# Reshaping a nanobody against a Ner DNA-binding protein

The starting design is a nanobody that rests its framework and all three CDR loops against a bacterial Ner winged helix-turn-helix DNA-binding domain-containing protein. The structures here are computed, and every verdict on binding comes from a predicted score for the interface, not from a measurement.

Target: MATLQPPKKDAERRAWIKYQLELRGYNFASIARELGVDRSAPKSVFSKHYPKMERAIAERLGLTAEELWPERYPTGEQITRKRRSRQ

Starting nanobody: QVQLVESGGGVVQPGRSLRLSCAASGSTSSIEIMGWYRQAPGKQRELVASIRISDGKTNYADSVKGRFTISRDNSKNTMYLQMNSLKPEDTAVYYCYAQVRLSPDPSYPQFTEYWGQGTQVTVSS

This is the structural model for those sequences.
């Protein structure tokens, strides 16, 4: 028995997402086709904030985009902590 | 907790068939994915086939497409792998696998995975 959650490091997270998609019968090419975008478009999600692709991937994993990329969706707590560190 | 028990492995000649079974017990209502992995000596464990419980969507490794069929008996919490046209390259320990949905809370782990003990399949003349 092991507990699975999205890794925080980019390379590990990319591999984890690819594995979880494959297990569910998806890959990045199939997602691109379903969304009507270029086959290479999903790769961009790993280098920049791409909300549409983030949501599409997360939905197919049964997660939210925030769960996969929490650093891209800051909360009020993160904003408050950032302000305190300036003080 | 989920427990997985495989059966049906054995030694068969090339071209023959085997049917593997995996009985799931425990908190099985939360199982979202079931599947089969295999590991041959000196190789990494690989996905063979999987089935999504909510809609029955299946996925197969390219090496087994058209020869293997994953299926599930909803009434018995039992998953099957029908293995036809077996080849020596299919020789491996086969593991039953399940992913369980834990919680929708984004602060908690979303999945737990469970593995069976494995069953040996040997295809040899």
């Amino acid at each position: 028995m092991a507990t699975l959650q999205p890794p925080k490091k980019d390379a590990e997270r990319r591999a984890w997402i690819k594995y979880q998609l494959e297990l569910r019968g998806y890959n990045f090419a199939s997602i691109a086709r379903e969304l009507g975008v270029d086959r290479s478009a999903p790769k961009s999600v790993f280098s920049k904030h791409y909300p549409k692709m983030e949501r599409a991937i997360a939905e197919r994993l049964g997660l939210t985009a925030e769960e996969l990329w929490p650093e891209r969706y800051p909360t009020g707590e993160q904003i408050t902590r950032k302000r305190r560190s300036r003080q | 907790q989920v427990q997985l028990v495989e059966s049906g492995g054995g030694v068969v000649q090339p071209g023959r068939s085997l049917r593997l079974s995996c009985a799931a017990s425990g908190s099985t209502s939360s199982i979202e994915i079931m599947g089969w992995y295999r590991q041959a000596p000196g190789k990494q464990r690989e996905l063979v086939a999987s089935i999504r419980i909510s809609d029955g969507k299946t996925n197969y490794a390219d090496s087994v497409k058209g020869r293997f069929t994953i299926s599930r008996d909803n009434s018995k919490n039992t998953m099957y792998l029908q293995m036809n046209s077996l080849k020596p390259e299919d020789t491996a320990v086969y593991y039953c696998y399940a992913q369980v949905r834990l919680s929708p809370d984004p602060s908690y782990p979303q999945f737990t995975e469970y593995w069976g003990q494995g069953t040996q399949v040997t295809v040899s003349s």

Numbering runs sequentially along each chain, with no antibody scheme, and every mutation is in the nanobody.

The nanobody's I33, L47 and Y97 gather around L23 on a target helix, while Y37 hydrogen-bonds to the target's Y19. CDR2 covers the target's E22 to Y26. In CDR3, Q99 hydrogen-bonds to the target's Q20 and R24, and F111 and E113 pair backbone to backbone with L4 and A2 in the target's N-terminal strand.

## CDR3 and the CDR2 flank

We begin with three mutations together: Q to F at position 99, Q to L at position 110 and T to A at position 112. Predicted binding is stronger, and this becomes the best design so far. Position 99 gives up its hydrogen bonds, 110 its faint contact with target L4, and 112 its packing on target M1. The pose shifts, so that L47 meets target R24, Y37 leaves target Y19 and K57 leaves target G25. None of the new side chains holds a steady contact, so the contacts don't explain the gain, and no single mutation can take the credit.

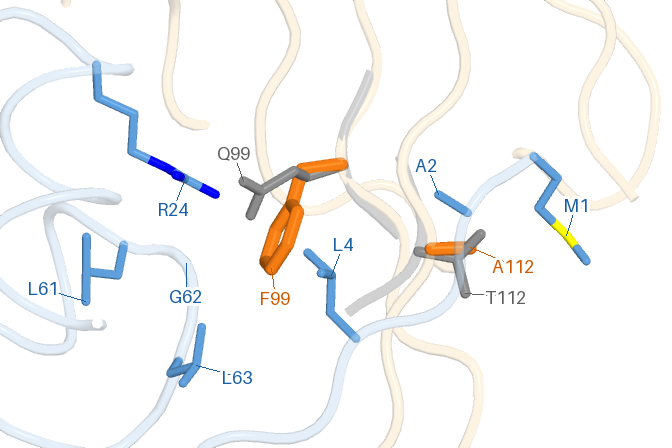
Q to F at 99 and T to A at 112 near target M1, R24 and L63, with the old binder overlaid on the new pose, old side chains gray, new ones orange and target residues blue. Only one of the repeated predictions is pictured each time, with dashes for its possible hydrogen bonds; the text counts only contacts that most of the models share.

The next variant combines S to E at position 50, N to V at position 59 and F to Q at position 111. The modelled interaction gets much weaker, and no reliable pose emerges. S50 and N59 only brush the target around R24, and F111 has no steady contact, so the blame is hard to place.

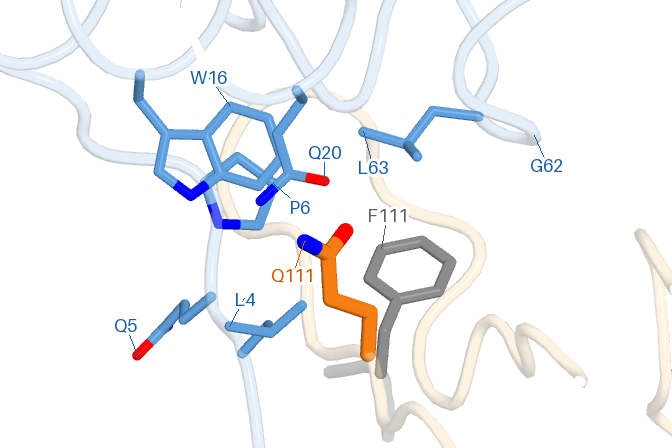
F to Q at 111, overlaid on the earlier pose, near target L4, W16 and L63.

With E to D at position 113, the design is inferior by the score. The mutation keeps the charge and shortens the side chain by one carbon. Neither residue touches the target consistently, though aspartate's lower preference for extended strands could matter.

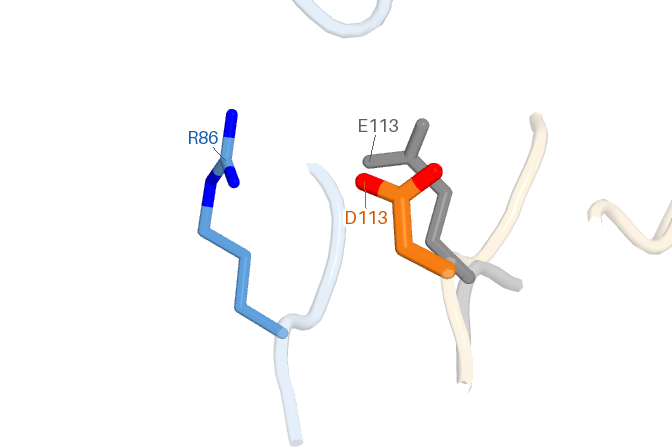
E to D at 113 with target R86, the old binder overlaid on the new pose.

Changing F to L at position 99 makes predicted binding far weaker, and the placement becomes uncertain. F99 has no dependable contact at this stage, yet another hydrophobic residue cannot stand in for it. The size and flat shape of the ring may be important.

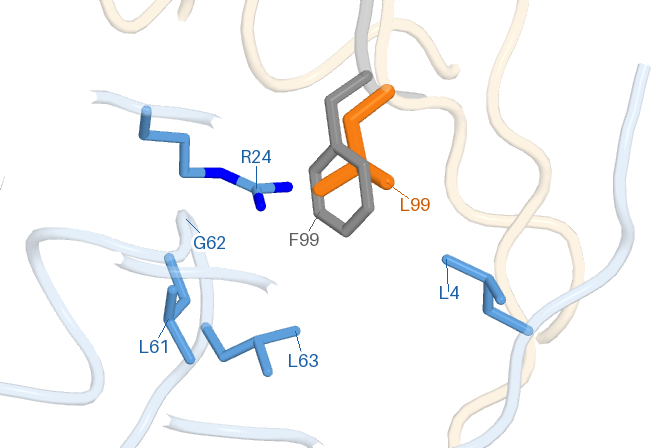
F to L at 99 beside target R24, L61, G62 and L63.

N to R at position 59 gives a greatly inferior score and no trustworthy pose. The small, neutral asparagine sits lightly against target R24 and G25. A long, positive side chain may simply not fit there.

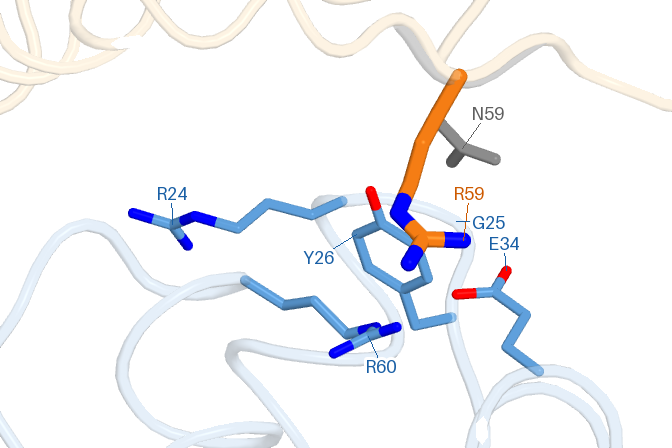
N to R at 59, overlaid on the earlier pose, near target R24, G25 and Y26.

Another variant brings R to S at position 52, N to L at position 59 and F to L at position 111. Predicted binding is much weaker, with no settled arrangement of the two proteins. Of the original residues, only N59 even grazes the target, but the three effects cannot be separated.

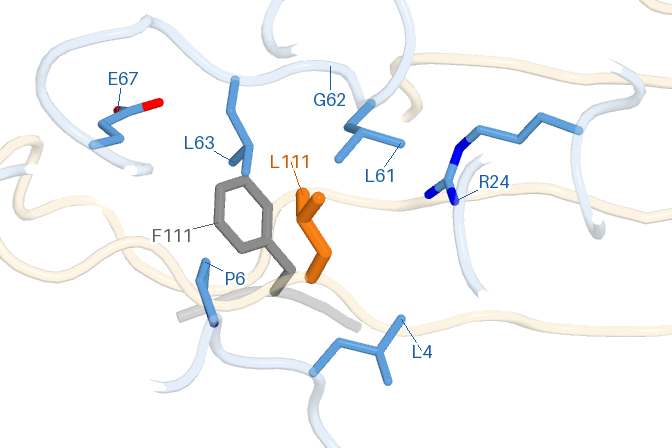
F to L at 111 among target L4, P6, L63 and E67.

After P to L at position 106, the modelled interaction gets far weaker and the pose is in doubt. P106 has no lasting target contact to lose. Proline restricts the backbone, so it may help hold CDR3 in shape.

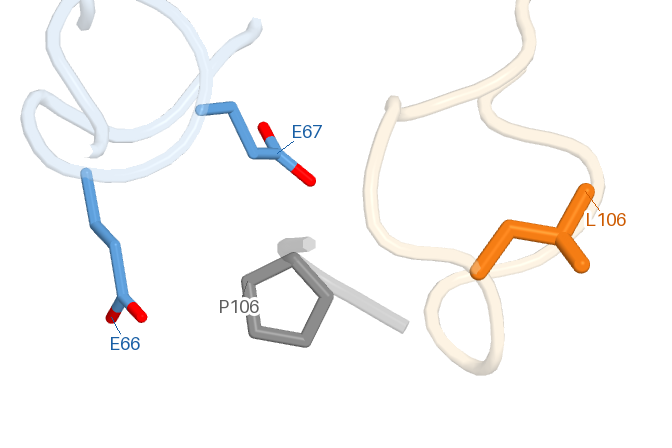
P to L at 106, overlaid on the earlier pose, near target E66 and E67.

For N to F at position 59, the score is far inferior, again without a convincing pose. Both an aromatic ring and a positive charge have now fared badly as single replacements. This suggests that the spot beside target R24 and G25 suits a compact polar residue.

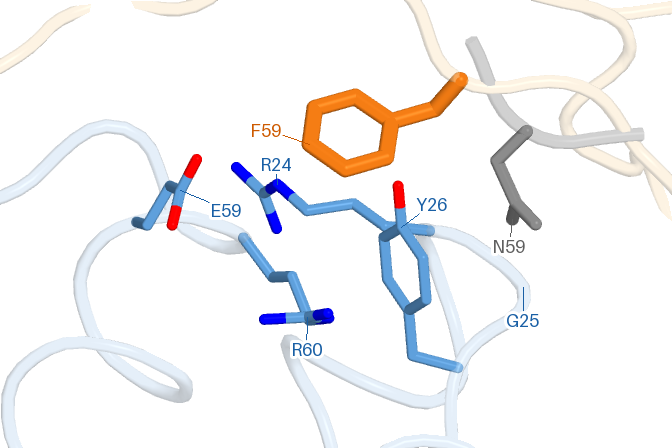
N to F at 59 beside target R24, G25 and Y26.

## Around the target's E59 to E67

R to K at position 101 leaves predicted binding weaker. R101 has no steady contact in the best design so far, whereas lysine forms a salt bridge with target E67. F99 also gains packing on target R24, and L110 on target T3 and Q5. These additions don't explain the decline, a reminder that more contacts need not mean a better design.

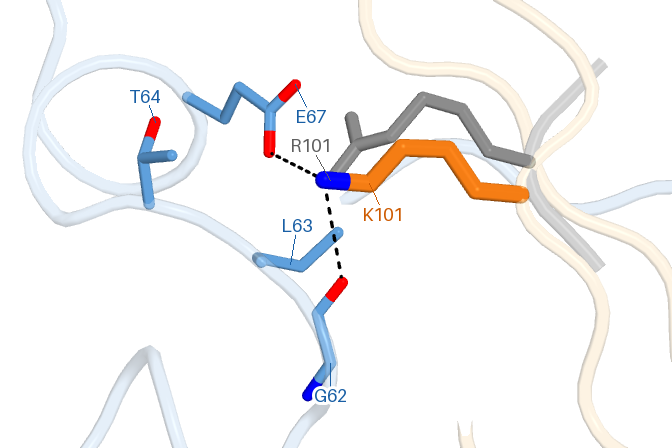
R to K at 101 near target G62, T64 and E67.

Next come F to E at position 99, P to Y at position 109 and Y to Q at position 114. The modelled interaction gets much weaker, and the nanobody finds no clear seat. None of the three old residues has a steady contact. Losing the ring at 99 could be enough, given the leucine result, but this variant cannot show that.

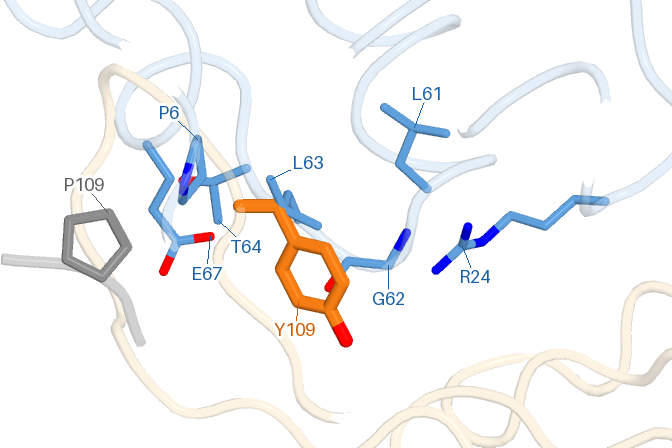
P to Y at 109, overlaid on the earlier pose, near target P6, L63 and E67.

R to H at position 52 is superior by the score and is carried forward. Arginine makes no consistent contact, while histidine hydrogen-bonds to the backbone of target E59 and R60. These residues lie near the end of a helix, where carbonyls often lack partners, and a shorter, stiffer donor may reach them more reliably.

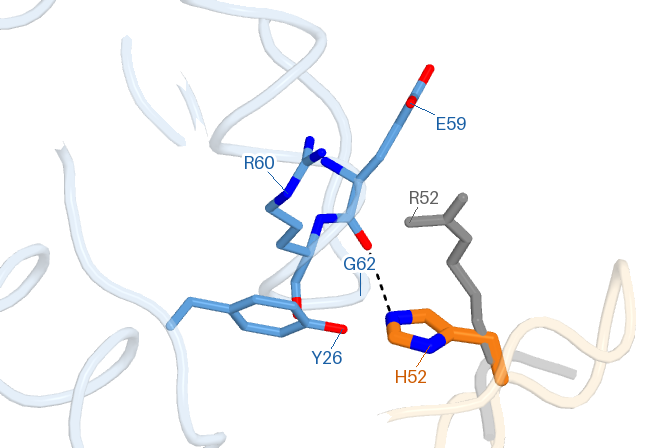
R to H at 52 near target Y26, E59, R60 and G62.

On this new background, R to L at position 101 makes predicted binding far weaker and leaves the pose unresolved. In the H52 design, R101 hydrogen-bonds to the backbone of target G62 and forms a salt bridge with target E67. Leucine can do neither. Since lysine also fell short earlier, arginine's branched hydrogen-bonding tip may matter along with its charge.

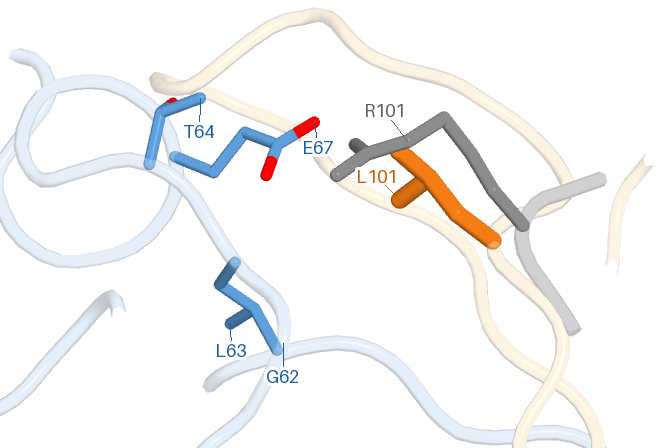
R to L at 101, overlaid on the earlier pose, near target G62 and E67.

## The helix face and CDR1

With Y to L at position 97, the modelled interaction gets far weaker. Tyrosine only skims target R24, whereas leucine packs on target L23 in a shifted pose. E32 gains a salt bridge with target R24, I33 moves from target G62 to L23, and L47 loses target R24. Y37 trades its hydrogen bond to the target's L23 backbone for packing on Y19. This partly resembles the starting arrangement, so Y97 may help maintain the newer pose.

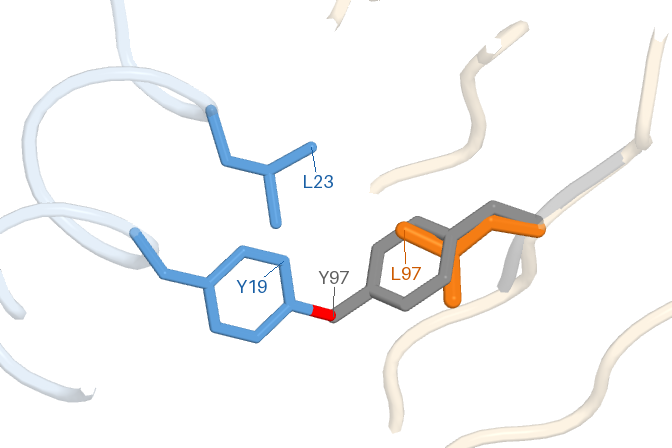
Y to L at 97 near target Y19 and L23, the old binder overlaid on the new pose.

E to R at position 32 makes predicted binding stronger and becomes the best design so far. Glutamate has only a slight contact with target G62, but arginine hydrogen-bonds to that residue's backbone and forms a salt bridge with target E67. F111 also gains packing on target E67, while R101 loses its bond to target G62 and P109 leaves target P6. Reversing the charge plausibly suits a patch that offers a carbonyl and a carboxylate.

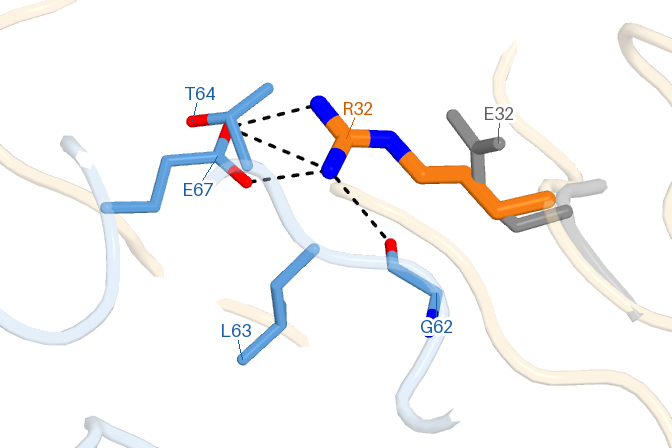
E to R at 32 near target G62, T64 and E67.

## CDR3 along the strand and loop

Swapping E to I at position 113 is inferior by the score. Both residues pair with the backbone of target A2 and pack on target L4. The differences lie elsewhere: P109 regains target P6, but I33 loses its packing on target R24 and Y37 on target L23. Aspartate also fell short here, so glutamate's combination of length and charge may be what counts.

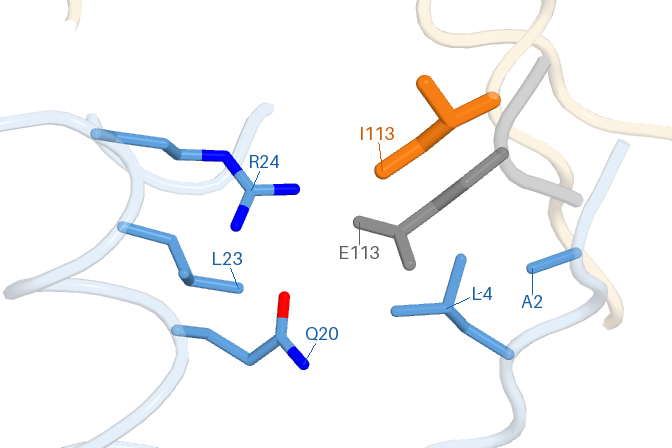
E to I at 113 near target A2, L4, L23 and R24.

F to Y at position 99 leaves predicted binding much weaker, with no dependable pose. By now F99 packs on target G62 and L63, and tyrosine adds just a hydroxyl. Together with the leucine result, this suggests a close-fitting site for a fully nonpolar ring.

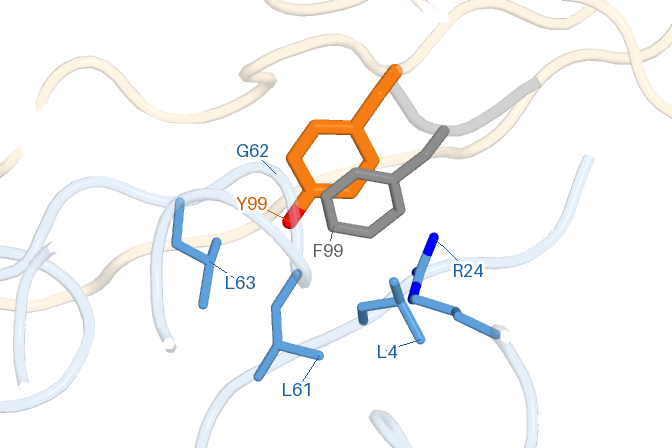
F to Y at 99 beside target L4, G62 and L63.

## What this target wants

The best design overall carries R32, H52, F99, L110 and A112. Its predicted binding is far stronger than the starting design's, though confidence in the modelled interface is only moderate.

Final nanobody: QVQLVESGGGVVQPGRSLRLSCAASGSTSSIRIMGWYRQAPGKQRELVASIHISDGKTNYADSVKGRFTISRDNSKNTMYLQMNSLKPEDTAVYYCYAFVRLSPDPSYPLFAEYWGQGTQVTVSS

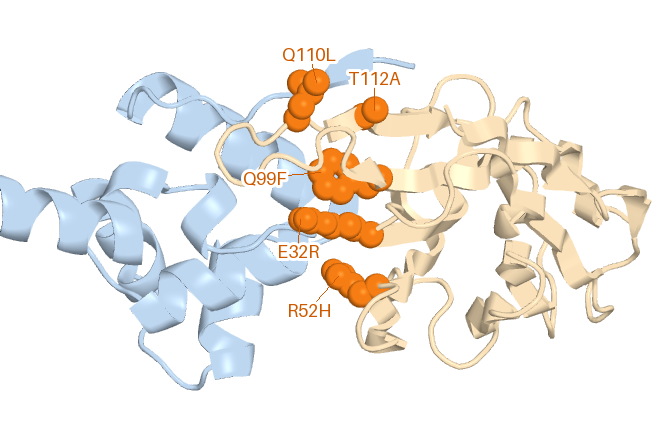
The final complex, with the target pale blue, the binder pale orange and side chains that differ from the start as orange spheres.

The predictions favor arginines at nanobody positions 32 and 101 to meet target E67, and phenylalanine at 99 against target G62 and L63. They also favor hydrogen bonds to the target's backbone: H52 to E59, N59 to R24, R32 to G62 and Y37 to L23. The nanobody's I33 adds hydrophobic packing, while F111 and E113 pair with the target's N-terminal strand and A112 and Y114 cover its M1.

The predictions argue against leucine or tyrosine at 99, large side chains at 59, lysine or leucine at 101, and aspartate or isoleucine at 113. They also favor keeping Y97 and P106, which show little or no direct contact but may support the pose.